The target was a bacterial YCII-related domain-containing protein.

Target sequence: MKYLALIYSAPDAGPQPDSPEFGPYMAVWQSITDTYTNDGVMVAGEALQPVETATSIRIRNGKTELTDGPFAETKEHLGGFYMFECDTLDDAIRYAKMIPTTEHGTVEVRPIMTFE

Starting nanobody, numbered sequentially: QVQLQESGGGLVQPGGSLRLSCAASGSISSIDVMGWYRQDPGKGRELVALIFNSGSTYYAGSVKGRFTISRDNAKNTVYLEMSSLKPEDTAVYYCNAVRRSGGIYFPFFWGQGTQVTVSS

Predicted structure:
């Protein structure tokens, strides 16, 4: 089954380049793609550009409304995703817990609808 | 797709200097961080230095004060000026680029590697 891991964080959250935690933090980011690939679970993943590059679109009463920025005013914004293919939700959560963002933001895991 | 082309590796004596270059091409508009990693045979890659689009930099403790990373944004090229080289700096040096947004560093793009050897 496929699972989407949606990654949310505040713009300035996480270890900063001048902190002692930064080197180890980057090492985890570097290594998890290898782990996902070696375990055969990664279908896809992308990081999004910053939230200020977003355009929100809605149509009301036949009128198109465009707004700069993300749809929702939240402290944590969608920054990217992974798509895992694995047997169980528990497996998907295990892989999602490896994502460093879980320590300063939130990862939402949701099963993807299948048609078989 | 991001392609990274490294150059400038070679053999130098202890105390010597080298300049590594890395030219980035392809879908580079979303790349926020570039830098250098190094690897000994049979070991994992070690982070050496990073430079952000903002101009902020990071250096591993083992190279701080001896290495300088810089970027020419017009050429999409990153440089590593290495001075006071030691035998323990001997490694394959890999150029790296990574996208950063919203607390995410992914995906990582790698060059082919360039050998730096420091010996007499």
């Amino acid at each position: 089954m496929k699972y989407l891991a949606l990654i949310y964080s505040a713009p300035d959250a996480g270890p900063q380049p001048d902190s002692p935690e930064f080197g180890p933090y980057m090492a985890v980011w570097q290594s998890i793609t290898d782990t996902y690939t070696n375990d055969g679970v990664m279908v896809a993943g992308e990081a999004l550009q910053p939230v200020e590059t977003a355009t929100s679109i809605r149509i009301r009463n036949g009128k198109t409304e465009l707004t700069d920025g993300p749809f929702a005013e939240t402290k944590e914004h969608l920054g990217g995703f992974y798509m895992f293919e694995c047997d169980t939700l528990d497996d998907a959560i295990r892989y999602a817990k490896m994502i460093p963002t879980t320590e300063h933001g939130t990862v939402e895991v949701r099963p993807i609808m299948t048609f078989e | 797709q991001v392609q990274l082309q490294e150059s400038g590796g070679g053999l130098v004596q202890p105390g010597g200097s080298l300049r590594l270059s890395c030219a980035a091409s392809g879908s580079i508009s979303s790349i926020d961080v570039m830098g250098w990693y190094r690897q000994d045979p049979g070991k994992g890659r070690e982070l050496v230095a990073l430079i952000f689009n903002s101009g902020s930099t990071y250096y591993a403790g083992s190279v701080k004060g001896r290495f300088t990373i810089s970027r020419d944004n017009a050429k999409n090229t990153v440089y590593l000026e290495m001075s006071s080289l030691k035998p323990e700096d001997t490694a394959v040096y890999y150029c790296n680029a990574v996208r950063r947004s919203g607390g995410i560093y992914f995906p990582f793009f790698w060059g082919q590697g360039t050998q730096v050897t420091v010996s007499s």

All structures and effects below are a model's predictions, plausible but not checked by experiment.

## Mutant 1

The first swap was F52L in the binder's CDR2, where phenylalanine packed against target P17 and F22. The modelled interaction got stronger, making this the reference. Leucine kept both contacts, and binder L47 gained one with target G23. A smaller hydrophobic side chain may have let the surfaces settle together better.

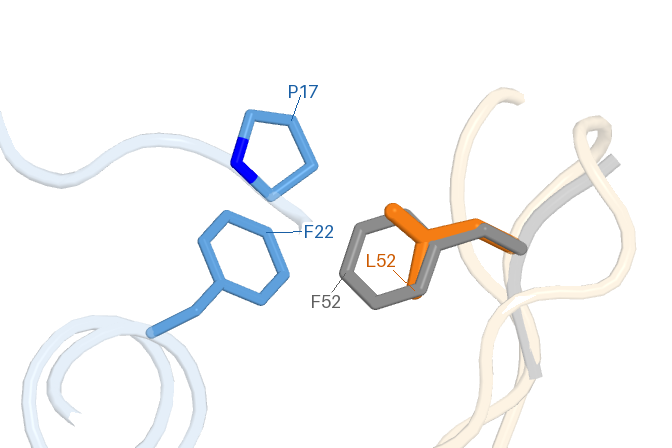
F52L beside target P17 and F22 (blue), with the old side chain (gray) overlaid on the new pose (orange). In every panel, a dashed line is a polar contact in that particular model; the text follows the consensus of the predictions, so the two can differ.

## Mutant 2

G102R and F108N both changed CDR3. G102 had a backbone hydrogen bond with target L48, while F108 lay against target M26, W29 and Q30. The pair was expected to hurt and was dropped. Arginine reached target P11 and formed a salt bridge with target E52, but asparagine only grazed Q30. The lost aromatic packing and backbone bond probably outweighed the new charge pair.

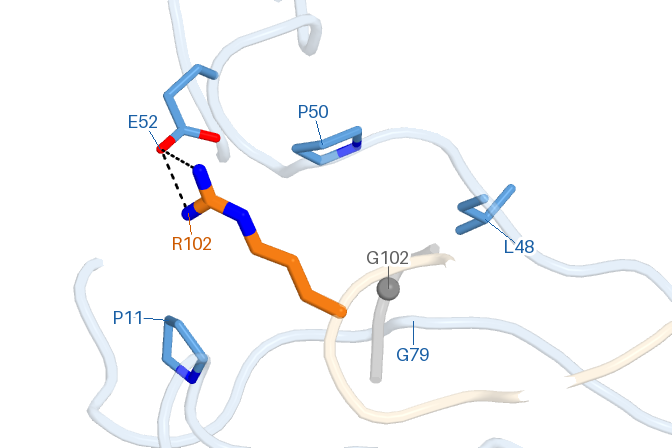
G102R among target P11, L48 and E52.

## Mutant 3

This mutant combined L50E, L52Y, Y105L and F108M. Between them, the old residues covered target P17, F22, Y25, M26, W29 and Q30. It was predicted to bind far more weakly. No reliable pose emerged, so there were no new contacts to interpret. Placing glutamate against the nonpolar target F22 and M26 was one plausible cost.

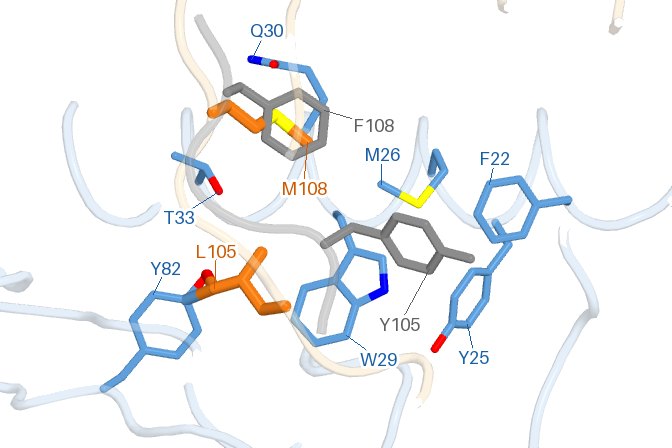
Y105L and F108M near target Y25, M26, W29 and Q30.

## Mutant 4

L50P and Y105N replaced a leucine touching target F22 and M26 and a tyrosine touching those two plus Y25 and W29. The modelled interaction got much weaker, and the reference stood. Proline lost M26, while asparagine hydrogen-bonded to Y25 but lost F22. A polar group probably suited this greasy patch poorly, and proline may have strained the binder's strand.

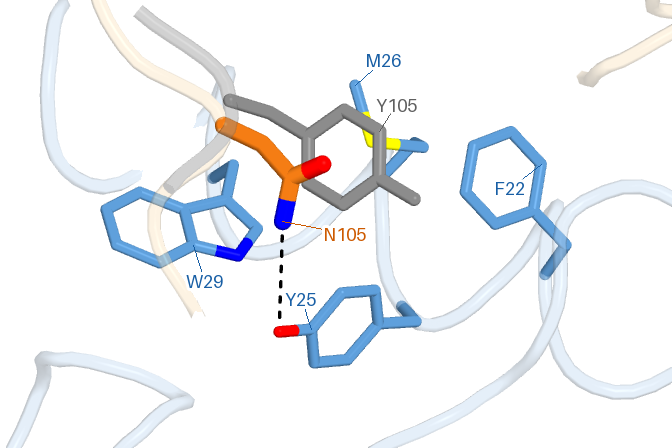
Y105N with target F22, Y25, M26 and W29.

## Mutant 5

Next came D32V, L52M, S56K and Y105F. D32, in CDR1, had no stable target contact. L52 rested on target P17 and F22, S56 brushed target D18, and Y105 covered target F22, Y25, M26 and W29. The set was expected to reduce affinity and was discarded. Methionine and phenylalanine kept their predecessors' partners, lysine hydrogen-bonded to the D18 backbone, and binder R100 gained a salt bridge with target D12. These contacts did not explain the decline.

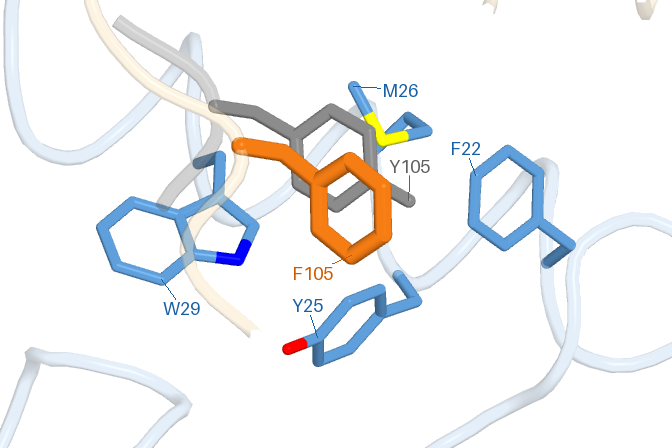
Y105F against target F22, Y25, M26 and W29.

## Mutant 6

Y105F was paired here with D32N, again changing the tyrosine on target F22, Y25, M26 and W29 and an aspartate without a steady partner. Predicted binding was weaker, so neither swap was kept. The contacts at both positions were unchanged, leaving the cause unclear.

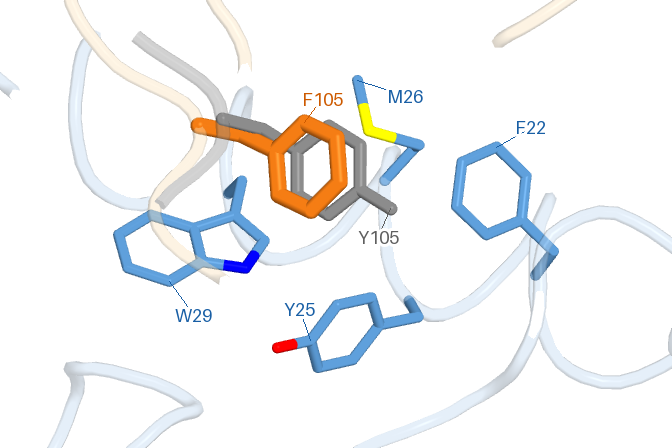
Y105F beside target F22, Y25, M26 and W29.

## Mutant 7

Y58W changed a CDR2 tyrosine lying on target G23 and P24, and R100E replaced a CDR3 arginine hydrogen-bonded to the backbone of target P11. Together they were expected to enhance affinity, and both entered the reference. Tryptophan kept the packing and added a hydrogen bond to the backbone of target P20, while glutamate had no steady contact. The broad ring and its NH donor offered the likelier explanation, though the swaps were not separated.

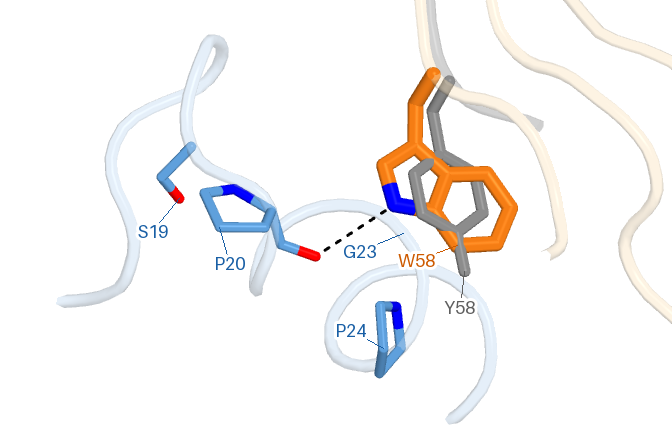
Y58W near target P20, G23 and P24.

## Mutant 8

G102D, G103A and Y105V reshaped CDR3. G102 lightly touched target L48 and G79, G103 skimmed target Y25, W29 and T101, and Y105 packed on target F22, Y25, M26 and W29. This mutant was predicted to bind more tightly and became the reference.

D102 packed on target P11 and made hydrogen bonds involving backbone atoms with target S9 and D12, despite D12's like charge. A103 fitted against target I7 and G79, with a backbone hydrogen bond to T101. V105 retained M26 and W29. Nearby, binder I104 gained target Y82 and binder F106 gained target T33, although a few other contacts were lost. Replacing two glycines may have steadied the loop, with the compact valine leaving it room to reseat.

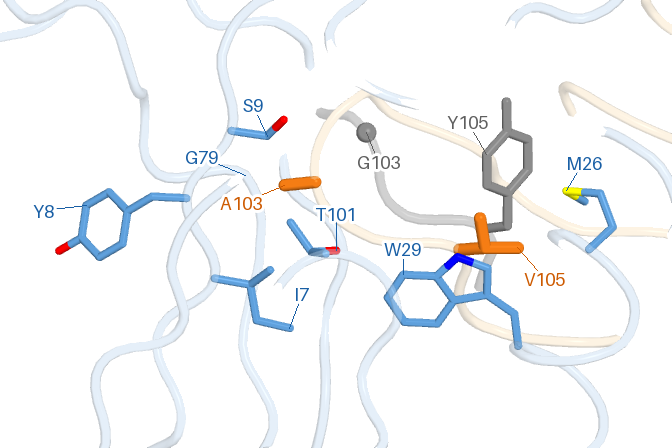
Y105V and G103A among target I7, M26, W29, G79 and T101.

## Mutant 9

The swaps were W58Y, V105F and F106L. W58 contacted target P20, G23 and P24, V105 touched target M26 and W29, and F106 sat among target T33, M42, G45 and Y82. Modelled binding weakened sharply, and all three were set aside. Tyrosine held only G23 and leucine only G45 and Y82. F105 added target F22 and Y25, but apparently could not make up for the shrunken contacts at 58 and 106.

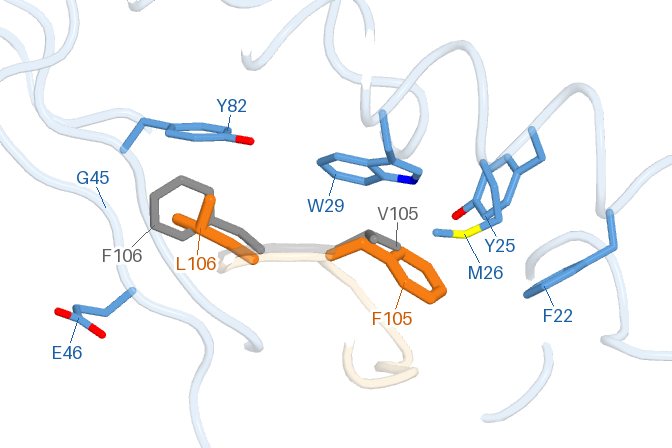
F106L and V105F with target F22, Y25, M26, W29, G45 and Y82.

## Mutant 10

I104Y stood alone, replacing an isoleucine nestled among target I7, W29, A47 and Y82. It was expected to hurt, so isoleucine stayed. Tyrosine touched target A47 and G79 and hydrogen-bonded to the backbone of target L48, but lost I7, W29 and Y82. Binder A103 also lost its packing on I7 and G79. The ring was probably too large for this hydrophobic pocket and displaced its neighbor.

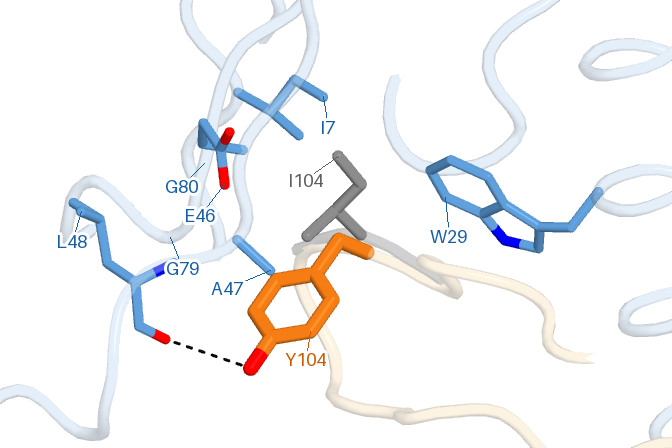
I104Y near target I7, W29, A47, L48 and G79.

## Mutant 11

L52P, D102V and F106A altered the residues touching, respectively, target P17 and F22, target S9, P11 and D12, and target T33, M42, G45 and Y82. The mutant was predicted to bind much more weakly and was not kept. The pose shifted. Proline retained its partners, but valine packed on target S9 and G79 without the old hydrogen bonds, and alanine merely grazed target A47. Losing both polar and aromatic anchors likely unseated CDR3.

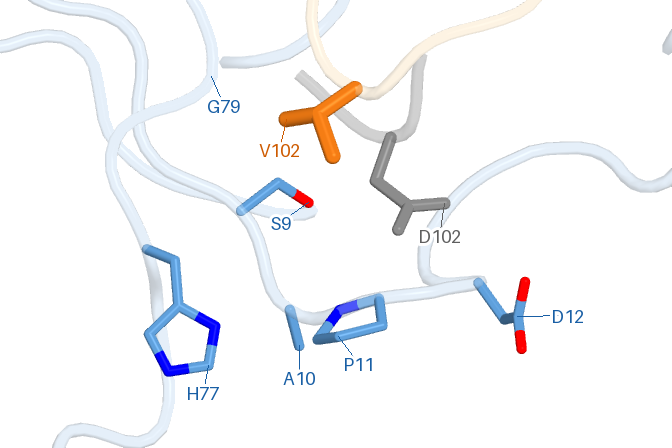
D102V beside target S9, P11, D12 and G79.

## Mutant 12

This mutant carried V33I, L52W and F106R. V33 touched target M26, L52 lay on target P17 and F22, and F106 occupied the site at target T33, M42, G45 and Y82. A large drop in predicted affinity left the reference in place. Isoleucine added F22, tryptophan kept leucine's partners, and arginine hydrogen-bonded to the G45 backbone but lost T33 and M42. Charge in a largely nonpolar site may have been costly, as may the bulk at 52.

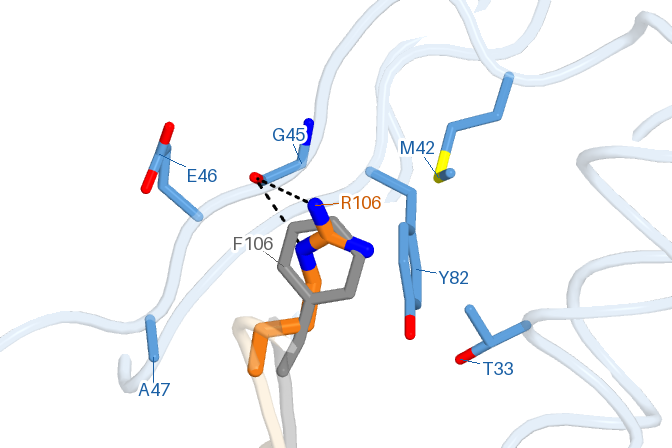
F106R among target T33, M42, G45 and Y82.

## Mutant 13

L52M came with D102K, A103F and F106H. L52 touched target P17 and F22, D102 held target S9, P11 and D12, A103 met target I7, G79 and T101, and F106 packed on target T33, M42, G45 and Y82. The modelled interaction got far weaker, and the set was dropped. Methionine and lysine made only glancing contacts, phenylalanine lay on S9 and G79, and histidine moved to target M26 and W29. Binder I104 lost I7 and Y82, suggesting that the loop no longer fitted, perhaps because of the bulk at 103.

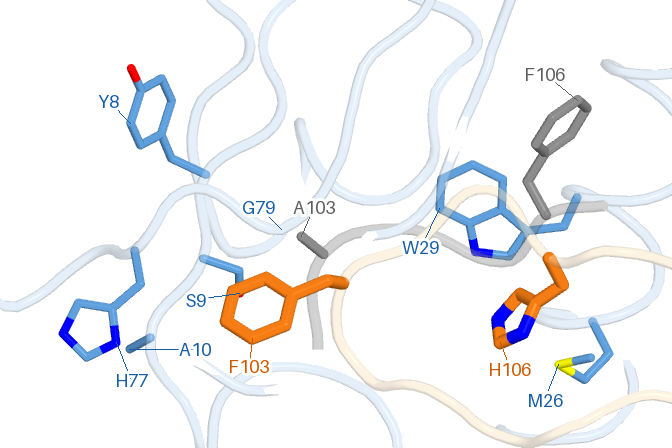
A103F and F106H near target S9, M26, W29 and G79.

## Mutant 14

R99N replaced an arginine that only brushed target E46 and A47, and F106W enlarged the ring on target T33, M42, G45 and Y82. Predicted binding was essentially unchanged, and the reference remained. Tryptophan kept those partners, added E46 and hydrogen-bonded to the G45 backbone, while asparagine had no stable contact. Losing a positive charge near E46 may have offset any gain.

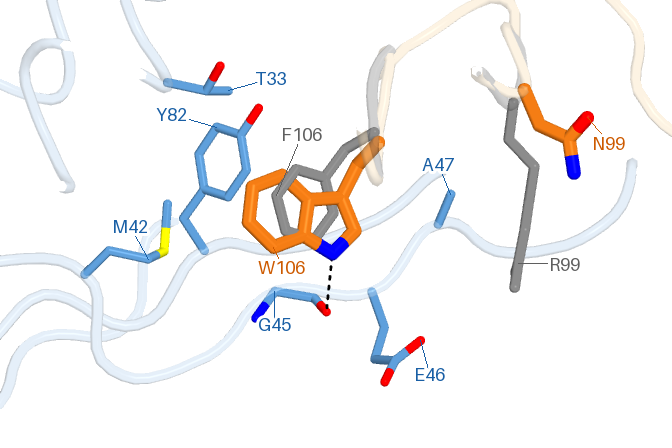
F106W and R99N with target T33, M42, G45, E46 and Y82.

## Mutant 15

R99N and F106W were joined by D32N and S56L. Neither D32 nor S56 had a steady target contact, R99 grazed target E46 and A47, and F106 packed on target T33, M42, G45 and Y82. The combination was expected to help, and all four swaps entered the reference.

Leucine packed on target P17 and D18. Tryptophan again added E46 and the G45 backbone bond, though it lost T33, and binder E100 touched target F22 and M26. The comparison with mutant 14 pointed to the two added swaps. Since N32 still had no steady partner, leucine's new packing was the likelier contributor.

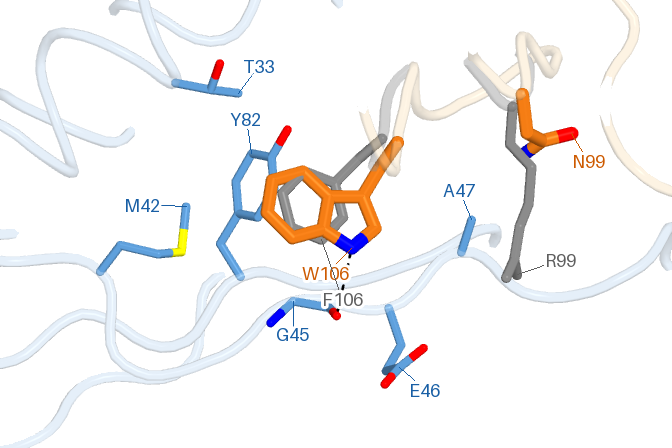
F106W and R99N beside target M42, G45, E46, A47 and Y82.

## Mutant 16

The swaps were W58Y, I104A, W106F and F108Q. W58 contacted target P20, G23 and P24, and I104 sat among target I7, W29, A47, G80 and Y82. W106 met target M42, G45, E46 and Y82, and F108 lay on target W29 and Q30. This mutant was predicted to bind far more weakly and was discarded. Both tryptophan hydrogen bonds disappeared, alanine retained only W29, and glutamine only Q30. Emptying the pocket at 104 probably compounded the loss of aromatic surface.

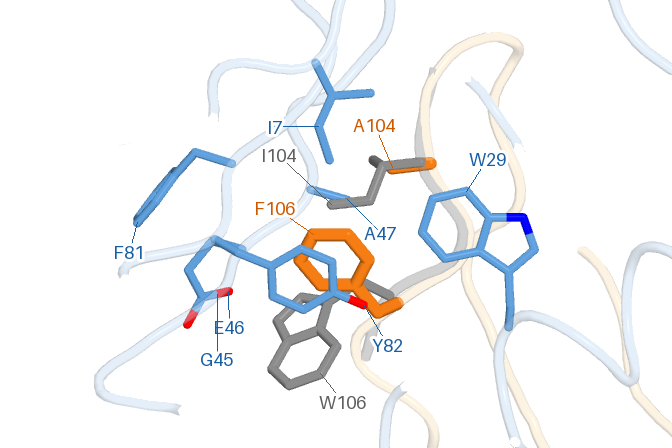
W106F and I104A near target I7, W29, G45, E46 and Y82.

## What the predictions favor

Mutant 15 was the best design overall, with a confidently modelled interface and much tighter predicted binding than the start. It carried D32N, F52L, S56L, Y58W, R99N, R100E, G102D, G103A, Y105V and F106W.

Final sequence: QVQLQESGGGLVQPGGSLRLSCAASGSISSINVMGWYRQDPGKGRELVALILNSGLTWYAGSVKGRFTISRDNAKNTVYLEMSSLKPEDTAVYYCNAVNESDAIVWPFFWGQGTQVTVSS

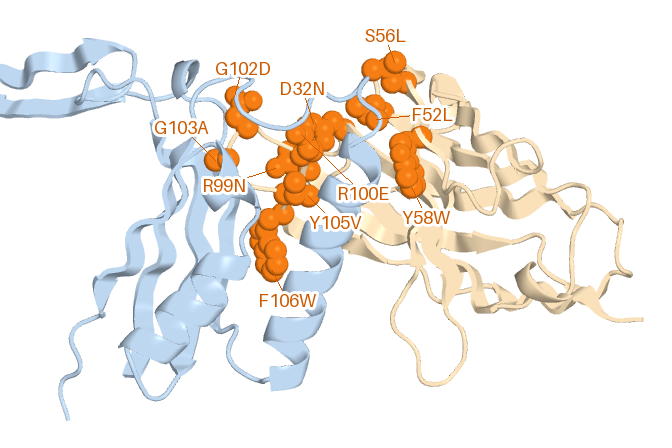
The final complex, with the target pale blue, the binder pale orange and the changed side chains as orange spheres.

The predictions favored hydrophobic side chains matched to the available space, supported by hydrogen bonds involving backbone atoms. In CDR2, that meant leucines at 50, 52 and 56 over target P17, D18, F22 and M26, and tryptophan at 58 on target G23 and P24, bonded to the P20 backbone.

In CDR3, they favored aspartate at 102 by target S9 to D12, a small alanine at 103, and isoleucine at 104 in the pocket of target I7, W29, A47 and Y82. Valine at 105 and phenylalanine at 108 covered target M26, W29 and Q30. Position 106 suited phenylalanine or tryptophan against target M42, G45 and Y82.

The modelled results argued against bulky rings at 103 or 104, small or charged residues at 106, and polar replacements at 50, 105 or 108. Most of these lessons came from combined swaps and remain inferences, since only F52L and I104Y were tried alone. A new salt bridge or hydrogen bond was generally not enough to improve predicted binding when it came at the expense of hydrophobic packing.